Mutations in a helical minibinder against an ArsR family regulator

The site posed a problem of mixed chemistry. Its mostly helical surface set arginines, glutamines, serines and a histidine around a small nonpolar patch of proline and leucine. A binder had to cover that patch while giving partners to the polar groups it shielded from water. The target was an ArsR family transcriptional regulator from Actinomycetes, possibly one domain of the protein, and the binder was a 74-residue design that presented two helices to it.

Target sequence: MDAEPGLAEAAQLFKVLGNESRLGLLQLIGAEPRTVGALVEATGMSQPLVSQHLRTLRQGGLVTASRAGKEVTYRLVDHHVAHVIADALIHVREPVAAESADETPSHSAQSEHKETA

Starting binder: SNLTPGEIAALKEREAKLDFIEQGYGSIMESLLKQMKKDPKNRKELKARFKIVNDKAAVVLKQLDAIEAALAAQ

Predicted starting complex, target first:
């Protein structure tokens, strides 16, 4: 009996997303459709490396390529992945622990110095 | 000009082989970039290695672009 539907596909999606360069490219493409040249300029990555990652993203169903003459422009298939990336970034920036006892005793109570008062 | 079905199949097979090779060069380049961050003392040597691989990848990319253009003309 198979596991819950979609878990294997979701796991594969996270494998595609598990690369810092691909996350950066997806953020740029999510802000607006872009050519390979624009992505090279924005990231400073070599064109062969950008092209390799774009092929991986296209094969993973995350971006589409459209041609206008000699130019190829990449865009997101949809914005679900953009939301996943945004939430992941919010999560990693959150403090891991916020518990604290009184870290500075009575000396800190004098912070009514001229700078605070 | 029109390509025969056999010629189209041969170009697609060559494209797949070149994609595999370029993917390999991409992996090497990503590894060298990580090593440059971890080993500033050897950054100059690592940059030289990166350039060698990047130049080889650029040759493969040029071949891929030509194949894709030929296939798109069909």
């Amino acid at each position: 009996m198979d596991a819950e539907p979609g878990l294997a596909e979701a796991a594969q999606l996270f494998k595609v997303l598990g690369n810092e360069s691909r996350l950066g490219l997806l953020q740029l493409i999510g802000a607006e459709p872009r050519t390979v040249g624009a992505l090279v300029e924005a990231t400073g990555m070599s064109q062969p490396l950008v092209s390799q990652h774009l092929r991986t993203l296209r094969q993973g169903g995350l971006v589409t390529a459209s041609r206008a003459g000699k130019e190829v422009t990449y865009r997101l298939v949809d914005h679900h992945v953009a939301h996943v990336i945004a939430d992941a970034l919010i999560h990693v920036r959150e403090p891991v622990a916020a518990e604290s006892a009184d870290e500075t005793p009575s000396h800190s109570a004098q912070s009514e110095h001229k700078e605070t008062a | 000009s029109n390509l025969t079905p056999g010629e189209i199949a041969a170009l697609k097979e060559r494209e797949a082989k070149l994609d595999f090779i370029e993917q390999g060069y991409g992996s090497i380049m990503e590894s060298l970039l990580k090593q440059m961050k971890k080993d500033p003392k050897n950054r100059k040597e690592l940059k030289a290695r990166f350039k060698i691989v990047n130049d080889k990848a650029a040759v493969v990319l040029k071949q891929l672009d030509a194949i894709e253009a030929a296939l798109a003309a069909q």

Nothing was measured in a lab: every structure and outcome came from computational prediction. Each mutant was made from, and compared with, the best design so far, called the parent.

1. G26S added a side chain in the binder's first helix, where Gly26 had only grazed the target's Leu49. With it in place, the target was predicted to be engaged worse than by the parent. The mutant could not be placed reliably on the target. Position 26 may have offered little room, and little to compensate a hydroxyl for the water it would lose.

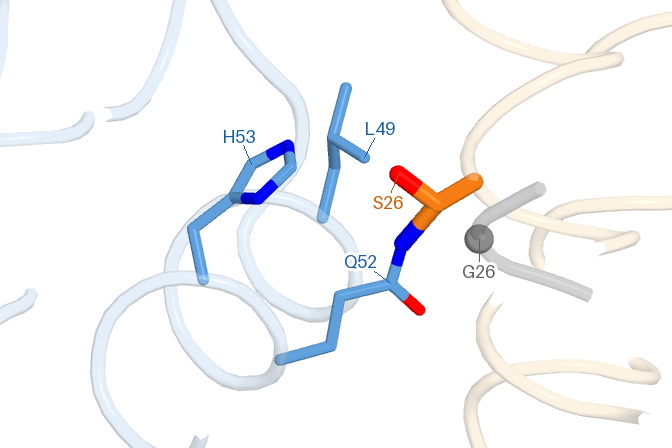
G26S near the target's Leu49, Gln52 and His53, with the old residue in gray, the new side chain in orange and target residues in blue. The close-ups each come from a single predicted structure, whose polar contacts are dashed; only those that persist from model to model count as bonds in the text.

2. E30R and A72S changed one residue in each helix. The binder's Glu30 had hydrogen-bonded to the target's Ser21 and His53 and lain against its Leu49, while Ala72 had just reached the target's Arg67. Together they made the binder far inferior to the parent in predicted binding, and no dependable complex emerged. Their effects were not separated, but trading a hydrogen-bond acceptor for a long, positive donor at position 30 was the likelier cause.

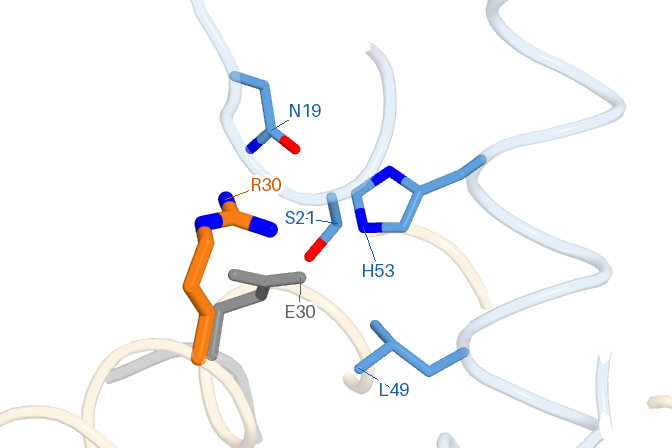
E30R, laid onto the parent's pose, beside the target's Asn19, Ser21, Leu49 and His53.

3. E30H alone replaced the same glutamate, the partner of the target's Ser21 and His53. Computed binding came out far weaker than for the parent, with the binder's position left uncertain. Histidine can form hydrogen bonds, but its ring probably could not reproduce the charge and reach of a carboxylate serving two partners.

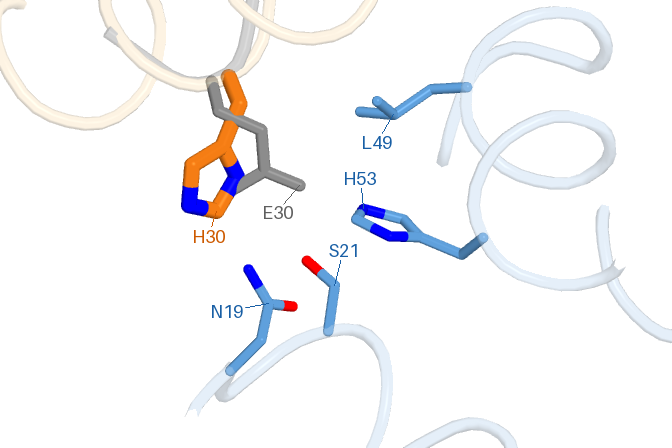
E30H, overlaid on the parent's pose, with the target's Asn19, Ser21, Leu49 and His53.

4. E30Y put a larger aromatic residue in place of that hydrogen-bonding glutamate. The target was predicted to be engaged far worse than by the parent, again without a trustworthy arrangement. A hydroxyl at the end of a rigid ring was presumably a poor substitute for two acceptor oxygens on a flexible chain.

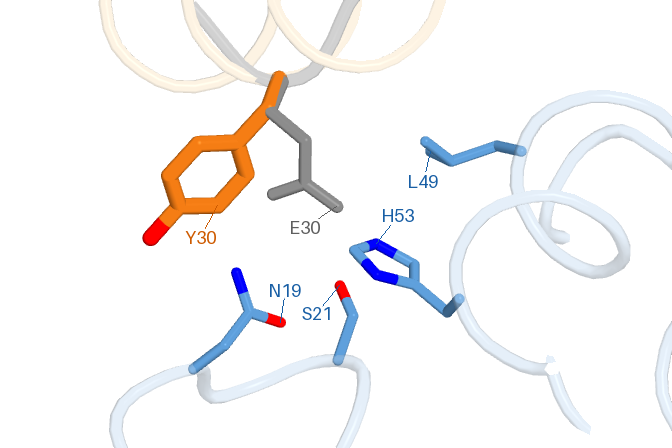
E30Y, superimposed on the parent's pose, near the target's Asn19, Ser21, Leu49 and His53.

5. D19N removed a charge from the first helix, where the binder's Asp19 had formed a salt bridge with the target's Arg55. It made the binder far superior to the parent in predicted binding. The new asparagine only brushed the target's Arg55 and Gln59, but two salt bridges appeared on the second helix: binder Asp65 to target Arg55, and binder Glu68 to target Arg58. Three binder acids had surrounded Arg55, so neutralizing one plausibly relieved repulsion and allowed a better set of pairings. This mutant became the parent.

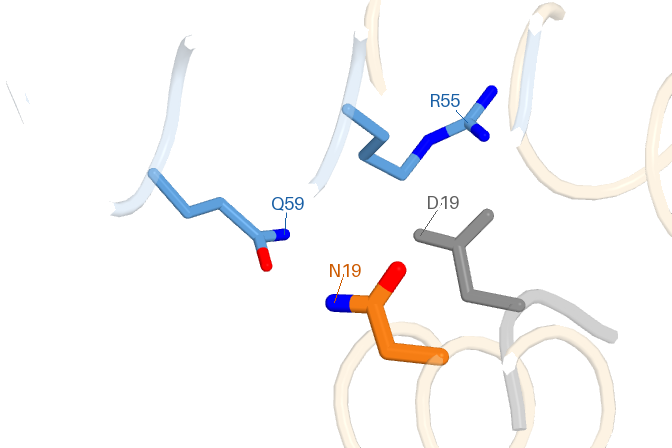
D19N beside the target's Arg55 and Gln59.

6. E30L and L64E exchanged acidic and nonpolar character at two binder positions. Glu30 had bonded to the target's Ser21 and His53, and Leu64 had rested against its Arg55. Modelled binding came out far weaker than for the parent, and no reliable docking was found. Leucine could not make the glutamate's hydrogen bonds, and Glu64 may have crowded acids around Arg55 again. Either could have accounted for the loss.

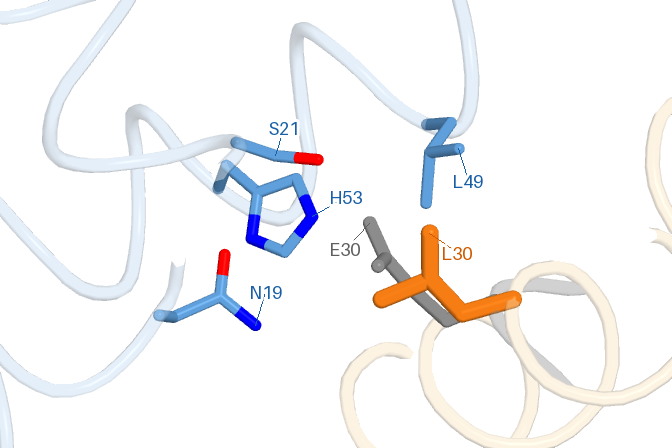
E30L, laid onto the parent's pose, with the target's Asn19, Ser21, Leu49 and His53.

7. N54W and D65K both lay in the binder's second helix. Asn54 had hydrogen-bonded to the target's Ser46 and touched its Pro48, and Asp65 had paired with its Arg55. The target was predicted to be engaged far worse than by the parent, and the complex was poorly defined. Tryptophan was probably too bulky beside the Ser46 loop, while lysine would have set a positive charge against an arginine. Neither mutation was tested alone.

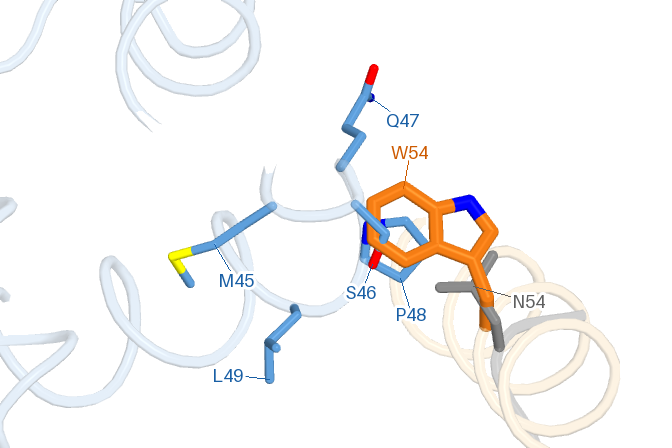
N54W, overlaid on the parent's pose, by the target's Met45, Ser46, Gln47, Pro48 and Leu49.

8. E22D shortened the binder's Glu22, which had lain against the target's Gln52 and Arg55 and formed a salt bridge with the latter. It left the binder on par with the parent in predicted binding. Asp22 kept the salt bridge and the Gln52 contact but no longer lay along Arg55, suggesting that the extra methylene had contributed little. The parent kept Glu22.

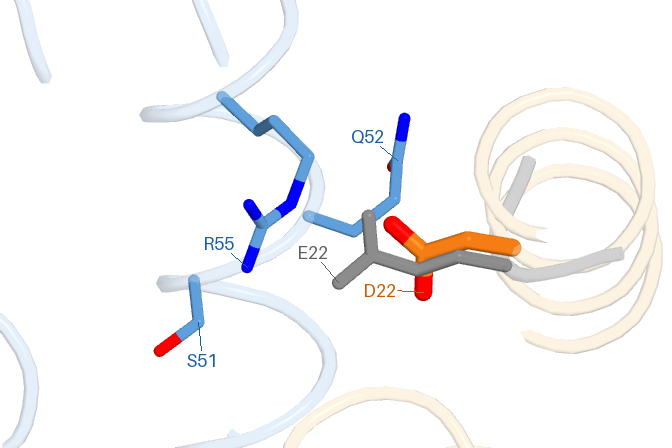
E22D near the target's Ser51, Gln52 and Arg55.

9. N54W was next combined with L61N. The binder's Asn54 had contacted the target's Ser46 and Pro48, and Leu61 had leaned on its Ser51. Computed binding came out far weaker than for the parent, without a credible placement. Both mutants containing Trp54 had now lost ground, which cast suspicion on it, although each carried a second mutation that could have done the harm.

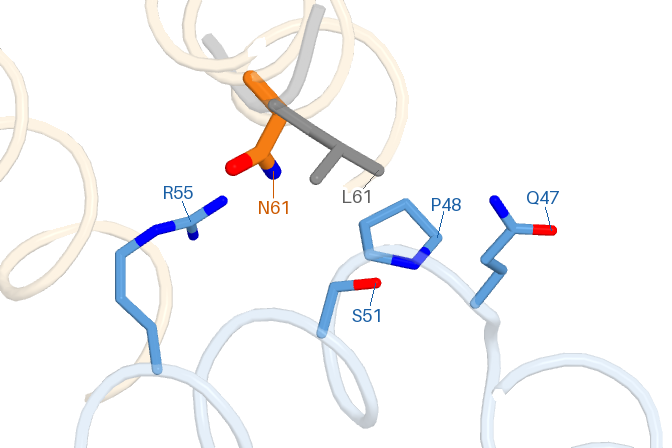
L61N, superimposed on the parent's pose, among the target's Gln47, Pro48, Ser51 and Arg55.

10. E22H and G26V altered neighboring turns of the first helix. The binder's Glu22 had contacted the target's Gln52 and paired with its Arg55, while Gly26 had skimmed its Leu49 and Gln52. The target was predicted to be engaged far worse than by the parent, and the binder found no settled position. Histidine gave up the negative charge, and branched valine may have been too wide for the gap, but their shares were unknown.

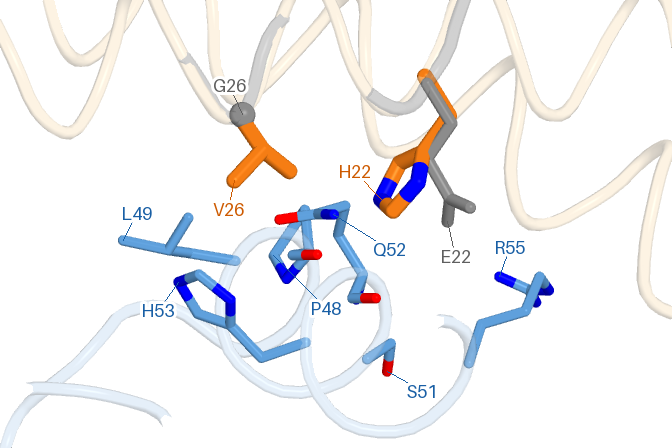
E22H and G26V, laid onto the parent's pose, with the target's Pro48, Leu49, Ser51, Gln52, His53 and Arg55.

11. G26A and L61S enlarged one binder residue and shrank another. Gly26 had made only glancing contact with the target's Leu49 and Gln52, and Leu61 had rested on its Ser51. The pair made the binder superior to the parent in predicted binding. Ala26 settled against the target's Gln52, Ser61 hydrogen-bonded to its Arg55 through both backbone and side chain, and binder Ala58 reached the target's Pro48. A helix-favoring methyl may have filled the gap without serine's polarity or valine's width, and the smaller residue at 61 may have let the second helix approach. Credit could not be divided, and both mutations entered the new parent.

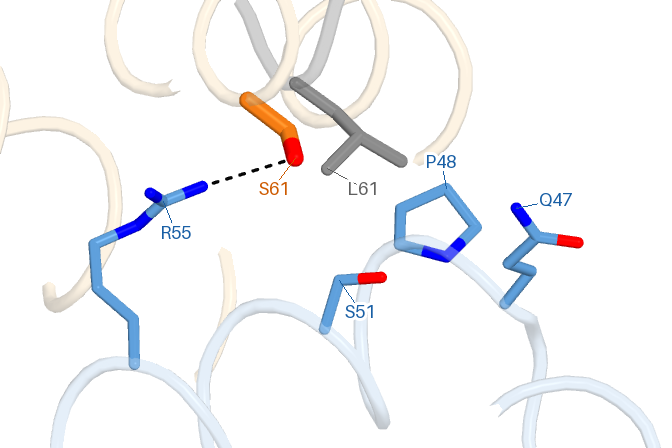
L61S among the target's Gln47, Pro48, Ser51 and Arg55.

12. F50T and E68D trimmed both ends of the second helix's contact face. The binder's Phe50 had covered the target's Ser46, and Glu68 had formed salt bridges with its Arg55 and Arg58 and a hydrogen bond with Gln59. Modelled binding came out far weaker than for the parent. Thr50 made no lasting contact, and Asp68 kept both salt bridges but lost Gln59. The binder's Asn54 and Ala58 also left the target's Pro48, and Ser61 lost a hydrogen bond to Arg55. One or both shorter side chains apparently unseated the helix.

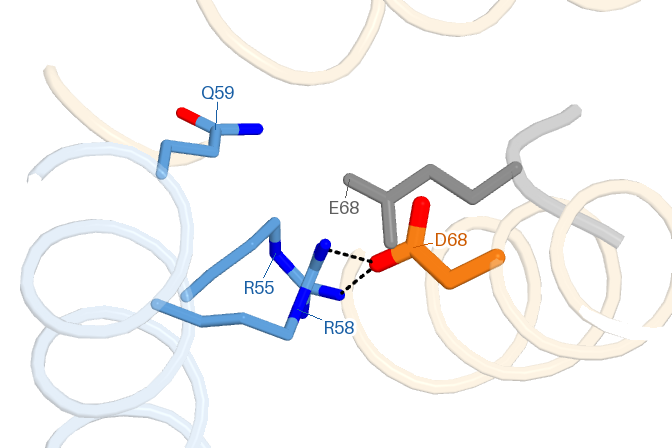
E68D beside the target's Arg55, Arg58 and Gln59.

13. A58V enlarged the binder's Ala58, which had touched the target's Pro48. The target was predicted to be engaged worse than by the parent. Val58 still met Pro48, and binder Glu68 gained contact with target Arg55, so the contacts did not explain the decline. Valine's branching next to the backbone, which suits helices poorly, was one possibility.

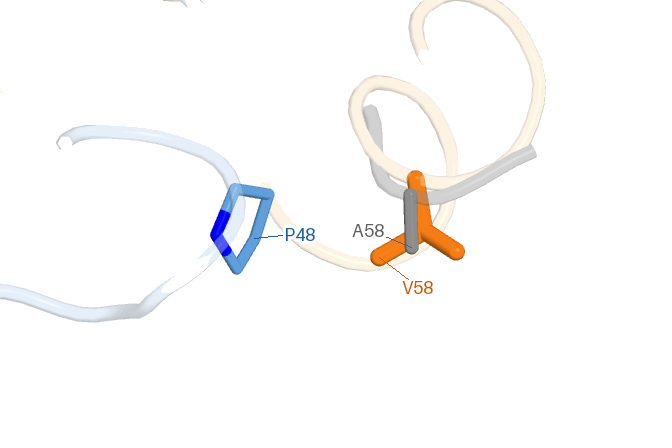
A58V next to the target's Pro48.

14. M29Y replaced the binder's Met29, which had lain against the target's Leu49. It made the binder far inferior to the parent in predicted binding. Tyr29 still touched Leu49, but the binder's Glu30 no longer did. The rigid ring perhaps disturbed its important neighbor where flexible methionine had fitted alongside it.

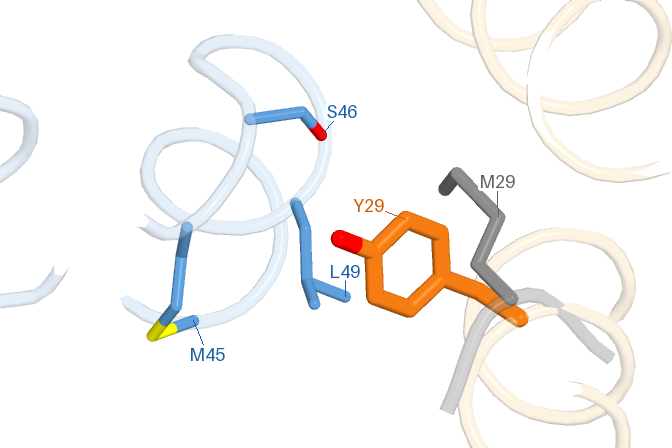
M29Y near the target's Met45, Ser46 and Leu49.

15. L64Y introduced a ring where the binder's Leu64 had flanked the target's Arg55. Computed binding came out weaker than for the parent. Tyr64 kept that contact, but binder Glu68 lost its salt bridge to Arg55 and binder Ala58 lost the target's Pro48. Aromatic rings often stack well with arginine, yet here the added bulk seemed to displace other contacts.

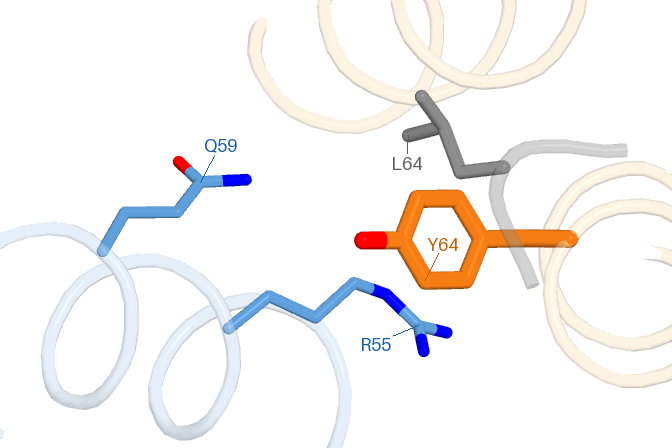
L64Y beside the target's Arg55 and Gln59.

16. E22T and A26Y changed two binder residues that had touched the target's Gln52, with Glu22 also pairing with its Arg55. The target was predicted to be engaged far worse than by the parent. Thr22 hydrogen-bonded to Gln52, while Tyr26 bonded to the target's Asn19 and Arg22 and pressed against its Leu49, Gln52 and His53. However, binder Glu30 lost its hold on the target's Ser21 and Leu49, and binder Ala58 lost Pro48. Although not tested alone, the tyrosine probably intruded on Glu30's site, gaining contacts at the expense of more valuable ones.

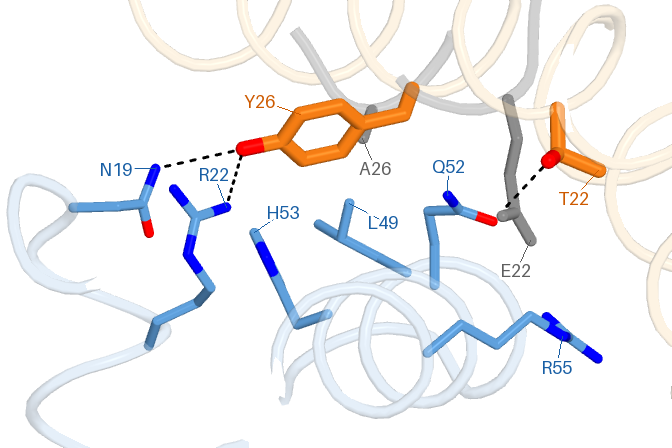
A26Y and E22T with the target's Asn19, Arg22, Leu49, Gln52, His53 and Arg55.

17. E22S and A58L changed one residue in each helix. The binder's Glu22 had contacted the target's Gln52 and paired with its Arg55, and Ala58 had touched its Pro48. Together they made the binder superior to the parent in predicted binding. Ser22 gave up the salt bridge but lay against Gln52 and hydrogen-bonded to it, and binder Asn19 gained a bond to the same glutamine. Leu58 met Pro48, now joined by the binder's Ala57 and Ser61. Leucine branches farther from the backbone than valine and may have covered the proline without straining the helix. Neither mutation was isolated, and both were kept.

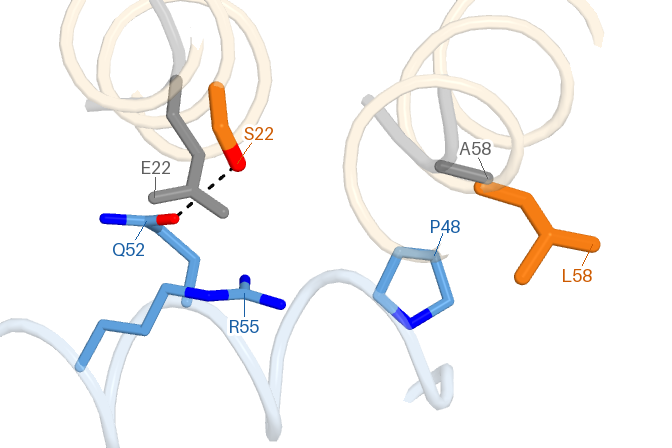
E22S and A58L with the target's Pro48, Gln52 and Arg55.

Mutant 17 was the best design overall, carrying D19N, E22S, G26A, A58L and L61S. It had a confidently modelled interface and far better predicted binding than the starting design.

Final binder: SNLTPGEIAALKEREAKLNFISQGYASIMESLLKQMKKDPKNRKELKARFKIVNDKALVVSKQLDAIEAALAAQ

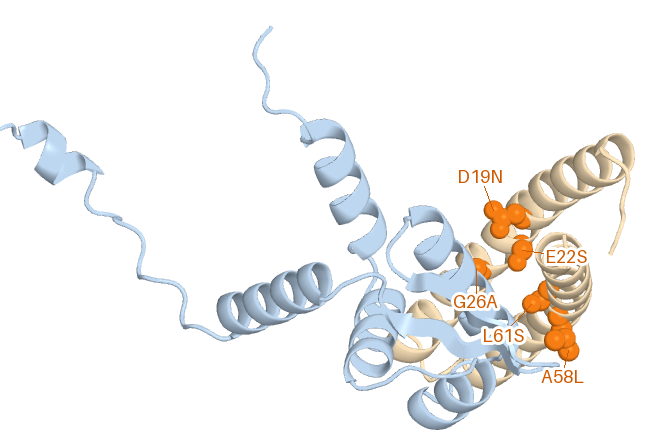
The whole final complex, with the target in pale blue, the binder in pale orange and side chains that differ from the start as orange spheres.

On the binder's first helix, the predictions favored glutamate at 30, facing the target's Ser21 and His53, and every mutant that replaced it fared far worse. Beside it, flexible Met29 suited the target's Leu49. Around the target's Gln52, the favored design had neutral hydrogen-bonding residues at 19 and 22 and a small nonpolar alanine at 26.

On the second helix, the predictions favored Phe50 and Asn54 at the target's Ser46, with Ala57 and Leu58 covering its Pro48. The target's Arg55 was served by a small polar Ser61, an aliphatic Leu64 and an acidic Asp65, while Glu68 reached its Arg58. Apart from Leu64, these preferences rested on combined mutations or modelled contacts, and so were less certain.

The predictions argued against serine at 26, valine at 58, tyrosine at 29 or 64 and, less directly, bulky residues at 26 or 54. They also discouraged clustering acids around the target's Arg55, since the largest gain came from neutralizing one of its partners.